Side-chain changes in a minibinder against a fungal SMP-30/gluconolactonase/LRE-like protein

The target is an SMP-30/Gluconolactonase/LRE-like region domain-containing protein from sordariomyceta, possibly just one domain of it.

Target sequence: MASQQWKVDEPWLDLKCALGEGPFYEKETNSLRLVDIKKKHVHTVSISDNGDGSSLKTIQLDVCPTVTADIEGVDPQDRILLGVKHGLAVLDRQAGTYKMLAPFNAQENNERIRSNDGAADPHGKFWLGTMTDFGLGEFQPEGFLARFDSSRAKEEVLTDLVIPNGLGWSPDKKTMYFTHSKTREVFAFDYSLETGAVSNKRLWYRHEGPGEPDGFRVDVEGNVWHAIYGESSVIKINPQGKVIGSITLPTRNITCVQFVGTELFITSAADAEGDETSQKYGGGVFKVDVGIAGLELFKFKL

Starting binder, 79 residues: MSKEGLEFWIELLKDFYADLKETYDYAKKYGKEAALKKFPMSPPQYDSMSLEEYLAALARHIASKKQDIEETIEKLKKA

Co-folded model of the target and the binder:
């Protein structure tokens, strides 16, 4: 039985991100929002862009943004949730400034830690992973996976993490998936929609390598479309944890994906160590029609 | 939003408003380039604006935040 295969040879938008991440579809404006963590950018680009970037708008920040989400009852063209070094912030997109909403620490900030990937859950809470910050040598098991509730209270759900990354839920919302990139493991949890509680952590998928699973999205059939950093690929994993397809990209450092209709938009990071093509196209945004739609993302309830 | 959420949101909006007023006052006194250096976060269109256009944009944002604060206060009264 043949596995599904796609190939993308050139970027849709040759954006040259240092570390492109957090792709998010803005349905009301038909645009793609994403961050460049290292350049400290929040990018917005029309889905109908011809690939020349004429629709690209970039907010320059003085902090590394890692992920965004919409806030229930708030116009996202005005304000969105933003993961930053010391916790959650609110970005005012019109003025290009941000304010802290909820810090990781009530008193003294931990300068070794930064945020990484995150997501709003079906219960309206926001999950955010943390890891060793840039420029501090080898990554240490000092990160955690936190969850913030509507009172802006933080709970550390998992600790001793090295590179926490993608989060997502099954179509019926009874399973939460979580990726730990360093160990190349994707875990599944039972998820209670009524309480937001997780239980029964189990290994769902382990990637053989050499790349590390980064971000992912879930489609309407419950397949996980997982970016594999350092392996020029996105893999399609069915609900039973079996790989049933792959997308081959022209650059190694694939970071995350986002559905727009039946198209999958794919973010990447720069690749100074790759071959000529990987260096050329690193940090680009790619797209391909995969023939299936993704699940709608959740909003944070404040 | 909960009542507690609305109370927090009002204070957050006031903080945004205060920052905009500070930026406006600084730009009026020292010019756009000085303001962008002191307050380096910016939306993309500011780079191409004249000082007059920049001040007008900041004034519109200030007015918008004041309106947002007033609307959120009204929501809180009903919560």

The site takes in target strand residues T58 to Q60, R79, V90, D92, G96 to L101 and R152, with loop residues including D62, I71, V74, D78, Q94, A95 and L302. The binder meets it with helices 1 and 3, its N-terminus and the loop after helix 2. All structures and outcomes here are computed, with no measurements behind them. Mutated residues are always the binder's, and the starting sequence is the first lead.

Design 1. D19E and L20A alter helix 1, where D19 forms a salt bridge with target K99 and L20 grazes target A95. Versus the current lead, the pair is predicted to bind about equally well, and is not kept. E19 retains the bridge and adds a hydrogen bond to target T97, while binder D15 loses K99. Either acid seems to serve.

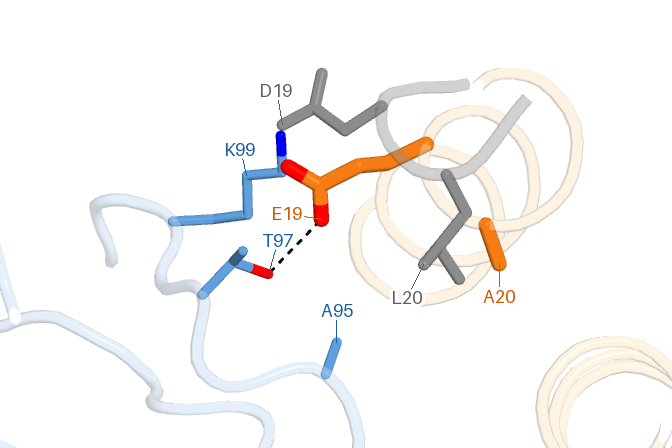
D19E and L20A near A95, T97 and K99, with old side chains gray, new ones orange and target residues blue. Throughout, dashed lines are the polar contacts of just the one model drawn; the text counts only contacts that most of the models share.

Design 2. S2Q changes a residue that brushes target L302, and M41F replaces a loop methionine lying against target L61, D62, T97 and Y98. The modelled interface is much worse. Q2 behaves like the serine, but F41 keeps only D62, so a rigid ring probably fits less well than a flexible chain.

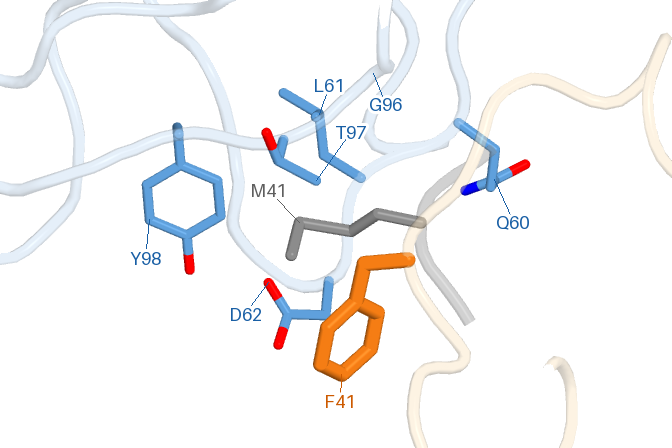
M41F with target D62, T97 and Y98.

Design 3. F16E and M41Y change that methionine and a helix 1 phenylalanine resting on target V90, D92, Y98 and K99. When modelled, the complex is strongly destabilized. The binder shifts, and Y41 ends up on target Q94 to G96. E16 pairs with target R79 but sits near the like-charged D92, likely a poor trade for aromatic packing.

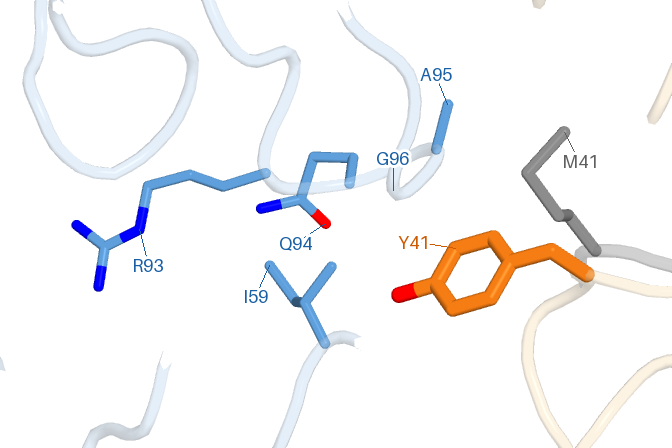
M41Y by target Q94 to G96, with the earlier binder laid onto the new pose.

Design 4. W9K accompanies F16E. W9, on helix 1, spans target I71, V74, R79, V90 and L302. The prediction is a severely impaired binder, with no reliable placement. Putting charges in place of two large rings presumably strips much of the hydrophobic contact.

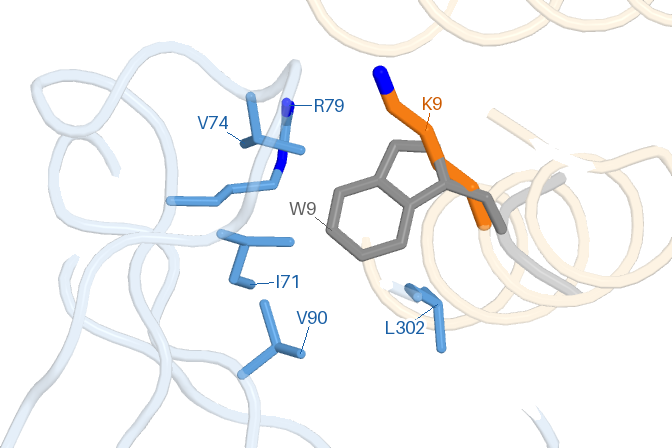
W9K among target I71, V74, R79, V90 and L302, with the variant laid onto the earlier pose.

Design 5. D15G and F16H change neighbours that both touch target K99. Predicted binding falls far below the current lead's, and the binding mode is uncertain. Histidine is smaller and more polar than phenylalanine, and glycine tends to weaken helices, so either could be responsible.

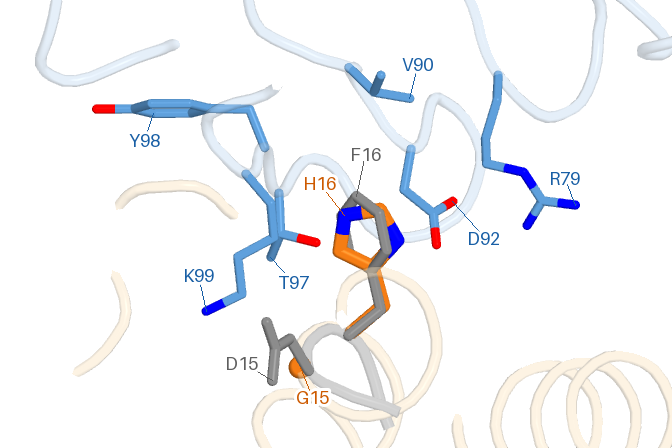
F16H and D15G near target V90, D92 and K99.

Design 6. F8K and F16R replace two helix 1 rings, F8 being the one against target L101 and R152. The interface is expected to be far poorer. No dependable pose emerges, but the new positive charges could plausibly be repelled by target R152, R79 and K99.

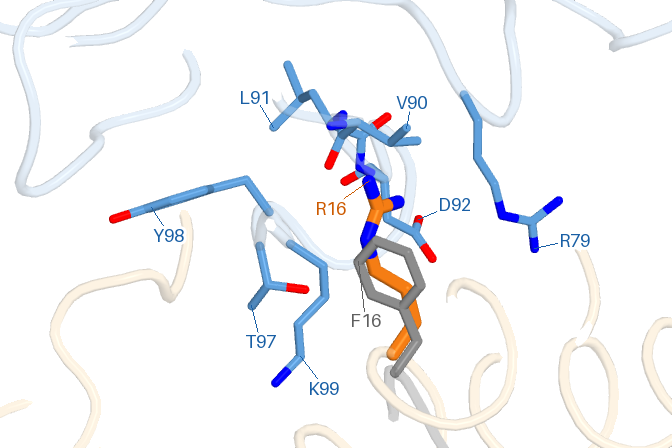
F16R near target R79, V90 and K99, with the variant laid onto the earlier pose.

Design 7. L13E changes a leucine lying along target R79, and F16Q swaps the ring over V90 for an amide. The computed complex is much less stable. E13 hardly reaches R79 despite its opposite charge. Q16 hydrogen-bonds to R79 but gives up V90, Y98 and K99, which suggests that one polar link cannot replace broad packing.

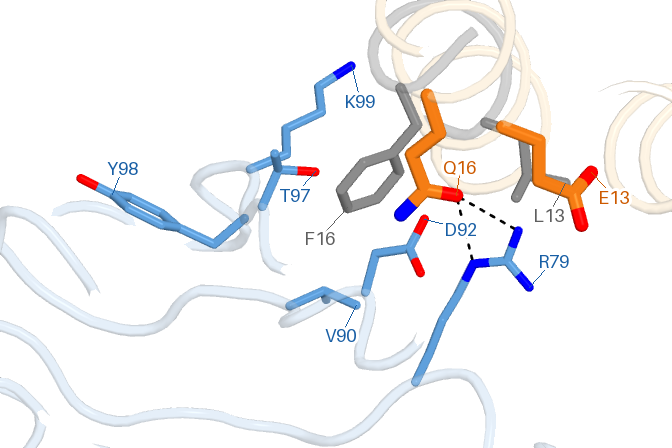
F16Q and L13E with target R79, V90 and D92.

Design 8. L12G removes a side chain touching target V90 and K99, while L20I alters the slight contact with A95. This binder is predicted to be badly impaired, and cannot be placed with confidence. Glycine probably leaves a gap and loosens helix 1, though I20 may contribute.

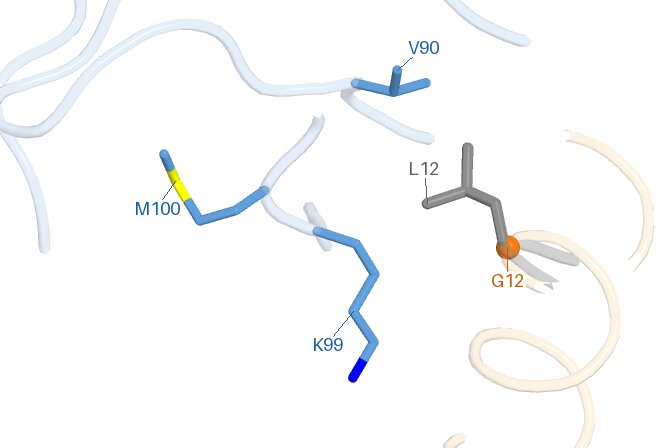
L12G beside target V90, K99 and M100.

Design 9. P40E changes a loop proline that skims target Q60. K65S shortens a helix 3 lysine that pairs with target D92 but lies near the positive R79. Predicted binding roughly matches the current lead, which stays. S65 sheds both the bridge and the repulsion, and E40 sits near the acidic target D62. The lysine's two effects may largely cancel.

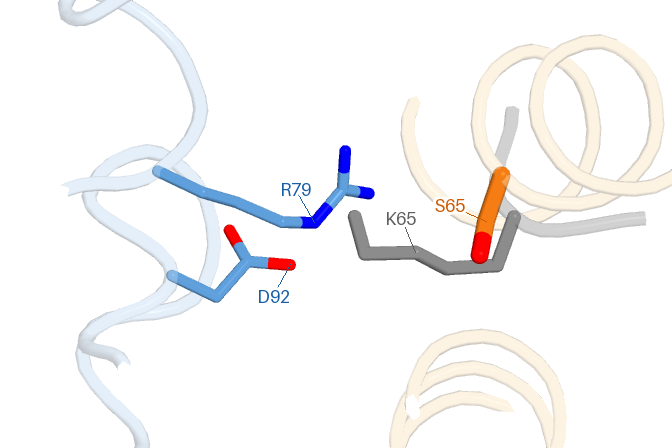
K65S with target R79 and D92.

Design 10. F8A trims the ring on target L101 and R152, and M41Y changes the methionine over L61, D62, T97 and Y98. The predicted interface is far weaker. A8 keeps only R152 and Y41 only T97, so lost packing at either position could explain it.

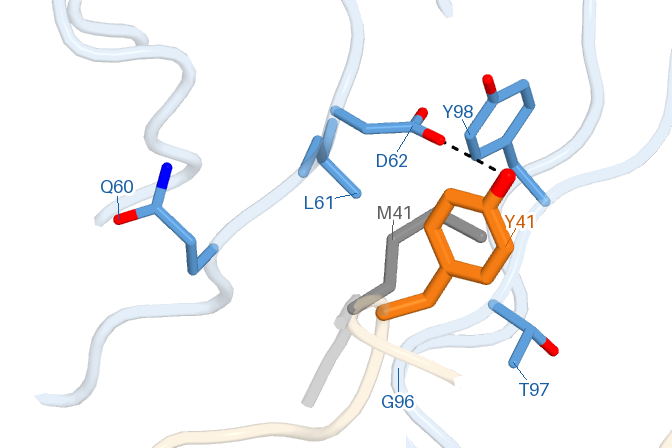
M41Y with target D62, T97 and Y98.

Design 11. M1I changes the terminal residue resting on target L302, and L20V the leucine at the edge of A95. In the model, the complex is destabilized. Both new residues keep the old contacts, so these do not explain the decline, although binder W9 does lose target I71.

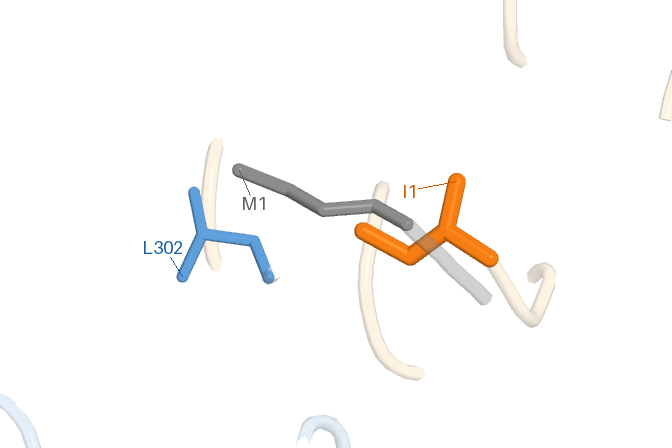
M1I by target L302, with the earlier binder laid onto the new pose.

Design 12. P40R and K65T revisit the proline near target Q60 and the lysine between D92 and R79. The prediction is an improved binder, and it becomes the current lead. R40 forms a salt bridge with target D62, while T65 only brushes R79. Since S65 behaved similarly in design 9, the reversed charge at 40 is the likelier cause, though neither mutation is tested alone.

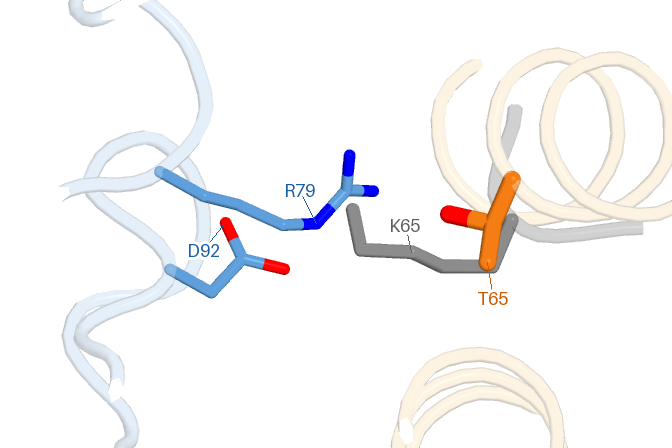
K65T with target R79 and D92.

Design 13. G5S alters a helix 1 glycine just touching target L302. H61R replaces a helix 3 histidine that now hydrogen-bonds to target D92 and Q94. The pair is expected to bind about as well as the current lead, and is not kept. S5 bonds to the backbone of target S150, and R61 bridges D78 and D92. Nearby R79 may offset those gains by repelling R61.

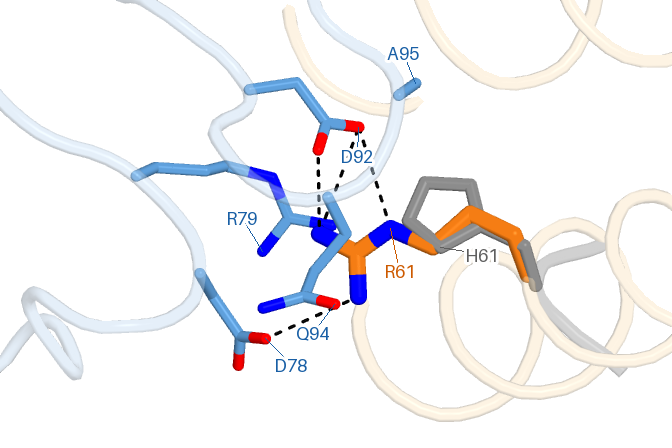
H61R among target D78, R79, D92 and Q94.

Design 14. F8V and W9I put smaller aliphatics in place of the rings covering target L101, R152 and the patch around V90. The modelled interface is much poorer, with no trustworthy pose. Hydrophobicity alone seems insufficient, and size or helix preference probably matters too.

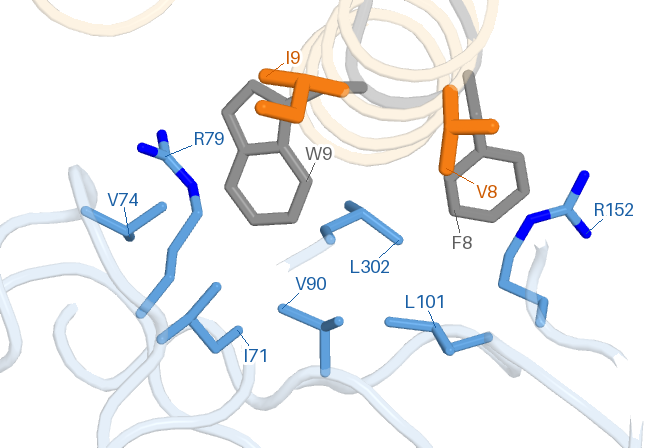
W9I and F8V near target V74, V90 and L101, with the variant laid onto the earlier pose.

Design 15. F16K replaces the ring over target V90 and Y98, and F39Y changes a helix 2 residue grazing T97. The predicted complex is greatly destabilized. The binder moves, and Y39 makes no lasting contact. K16 pairs with target D92 but lies near R79, so it seems to mirror the difficulty of E16.

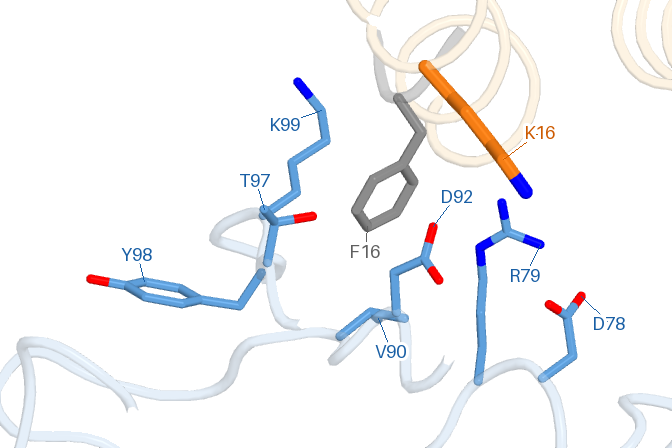
F16K among target R79, V90 and D92.

Design 16. S42K changes a loop serine bonded to the backbone of target Q60, and H61R again replaces the histidine on D92 and Q94. The computed verdict is an improved binder, and both mutations are kept. K42 makes a backbone-to-backbone hydrogen bond with target A95, and R61 again bridges D78 and D92. H61R brought no net gain alongside G5S, so the reseated loop may be what helps, alone or together with R61.

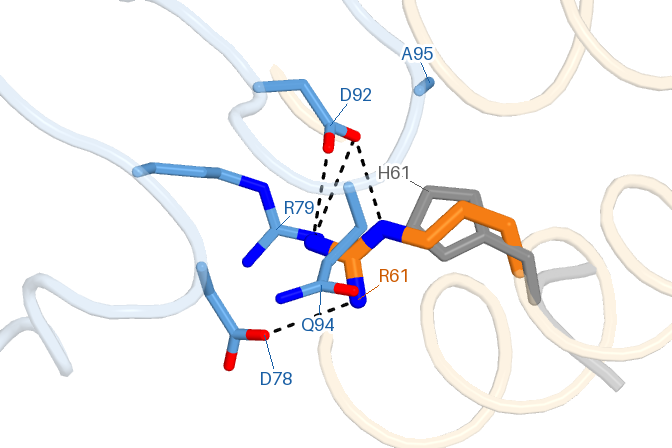
H61R with target D78, R79, D92 and Q94.

Design 16 is the best overall, carrying P40R, S42K, H61R and K65T. Its interface is modelled with confidence, and it is predicted to bind far better than the start.

Final sequence: MSKEGLEFWIELLKDFYADLKETYDYAKKYGKEAALKKFRMKPPQYDSMSLEEYLAALARRIASTKQDIEETIEKLKKA

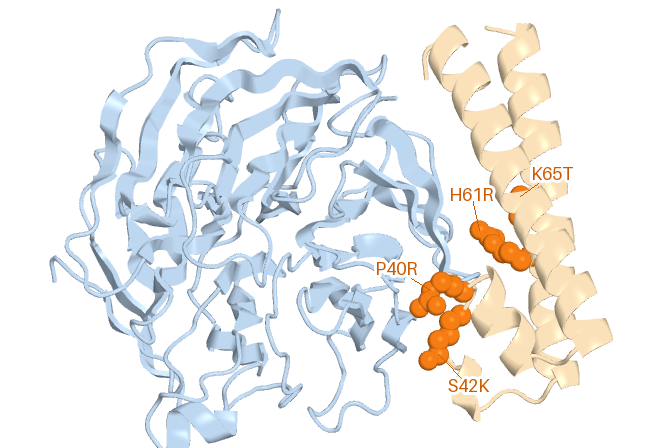
The final complex, with the target pale blue, the binder pale orange and the changed side chains as orange spheres.

The predictions favor large hydrophobic side chains on binder helix 1: F8 on target L101, W9 across I71, V74 and V90, and L12 and F16 over V90 and K99, with L13 along R79. Around these they favor complementary charges, with an acid at 19 for target K99, D68 for R79, arginine at 40 for D62 and, less certainly, arginine at 61 for D78 and D92. A small polar residue suffices at 65, and the loop does best in the model with methionine at 41 and the K42 backbone bonded to target A95. They disfavor polar or charged residues at 16, shrinking or charging 8 and 9, glycine at 12 or 15, and aromatics at 41, although each of these was seen only alongside a second mutation.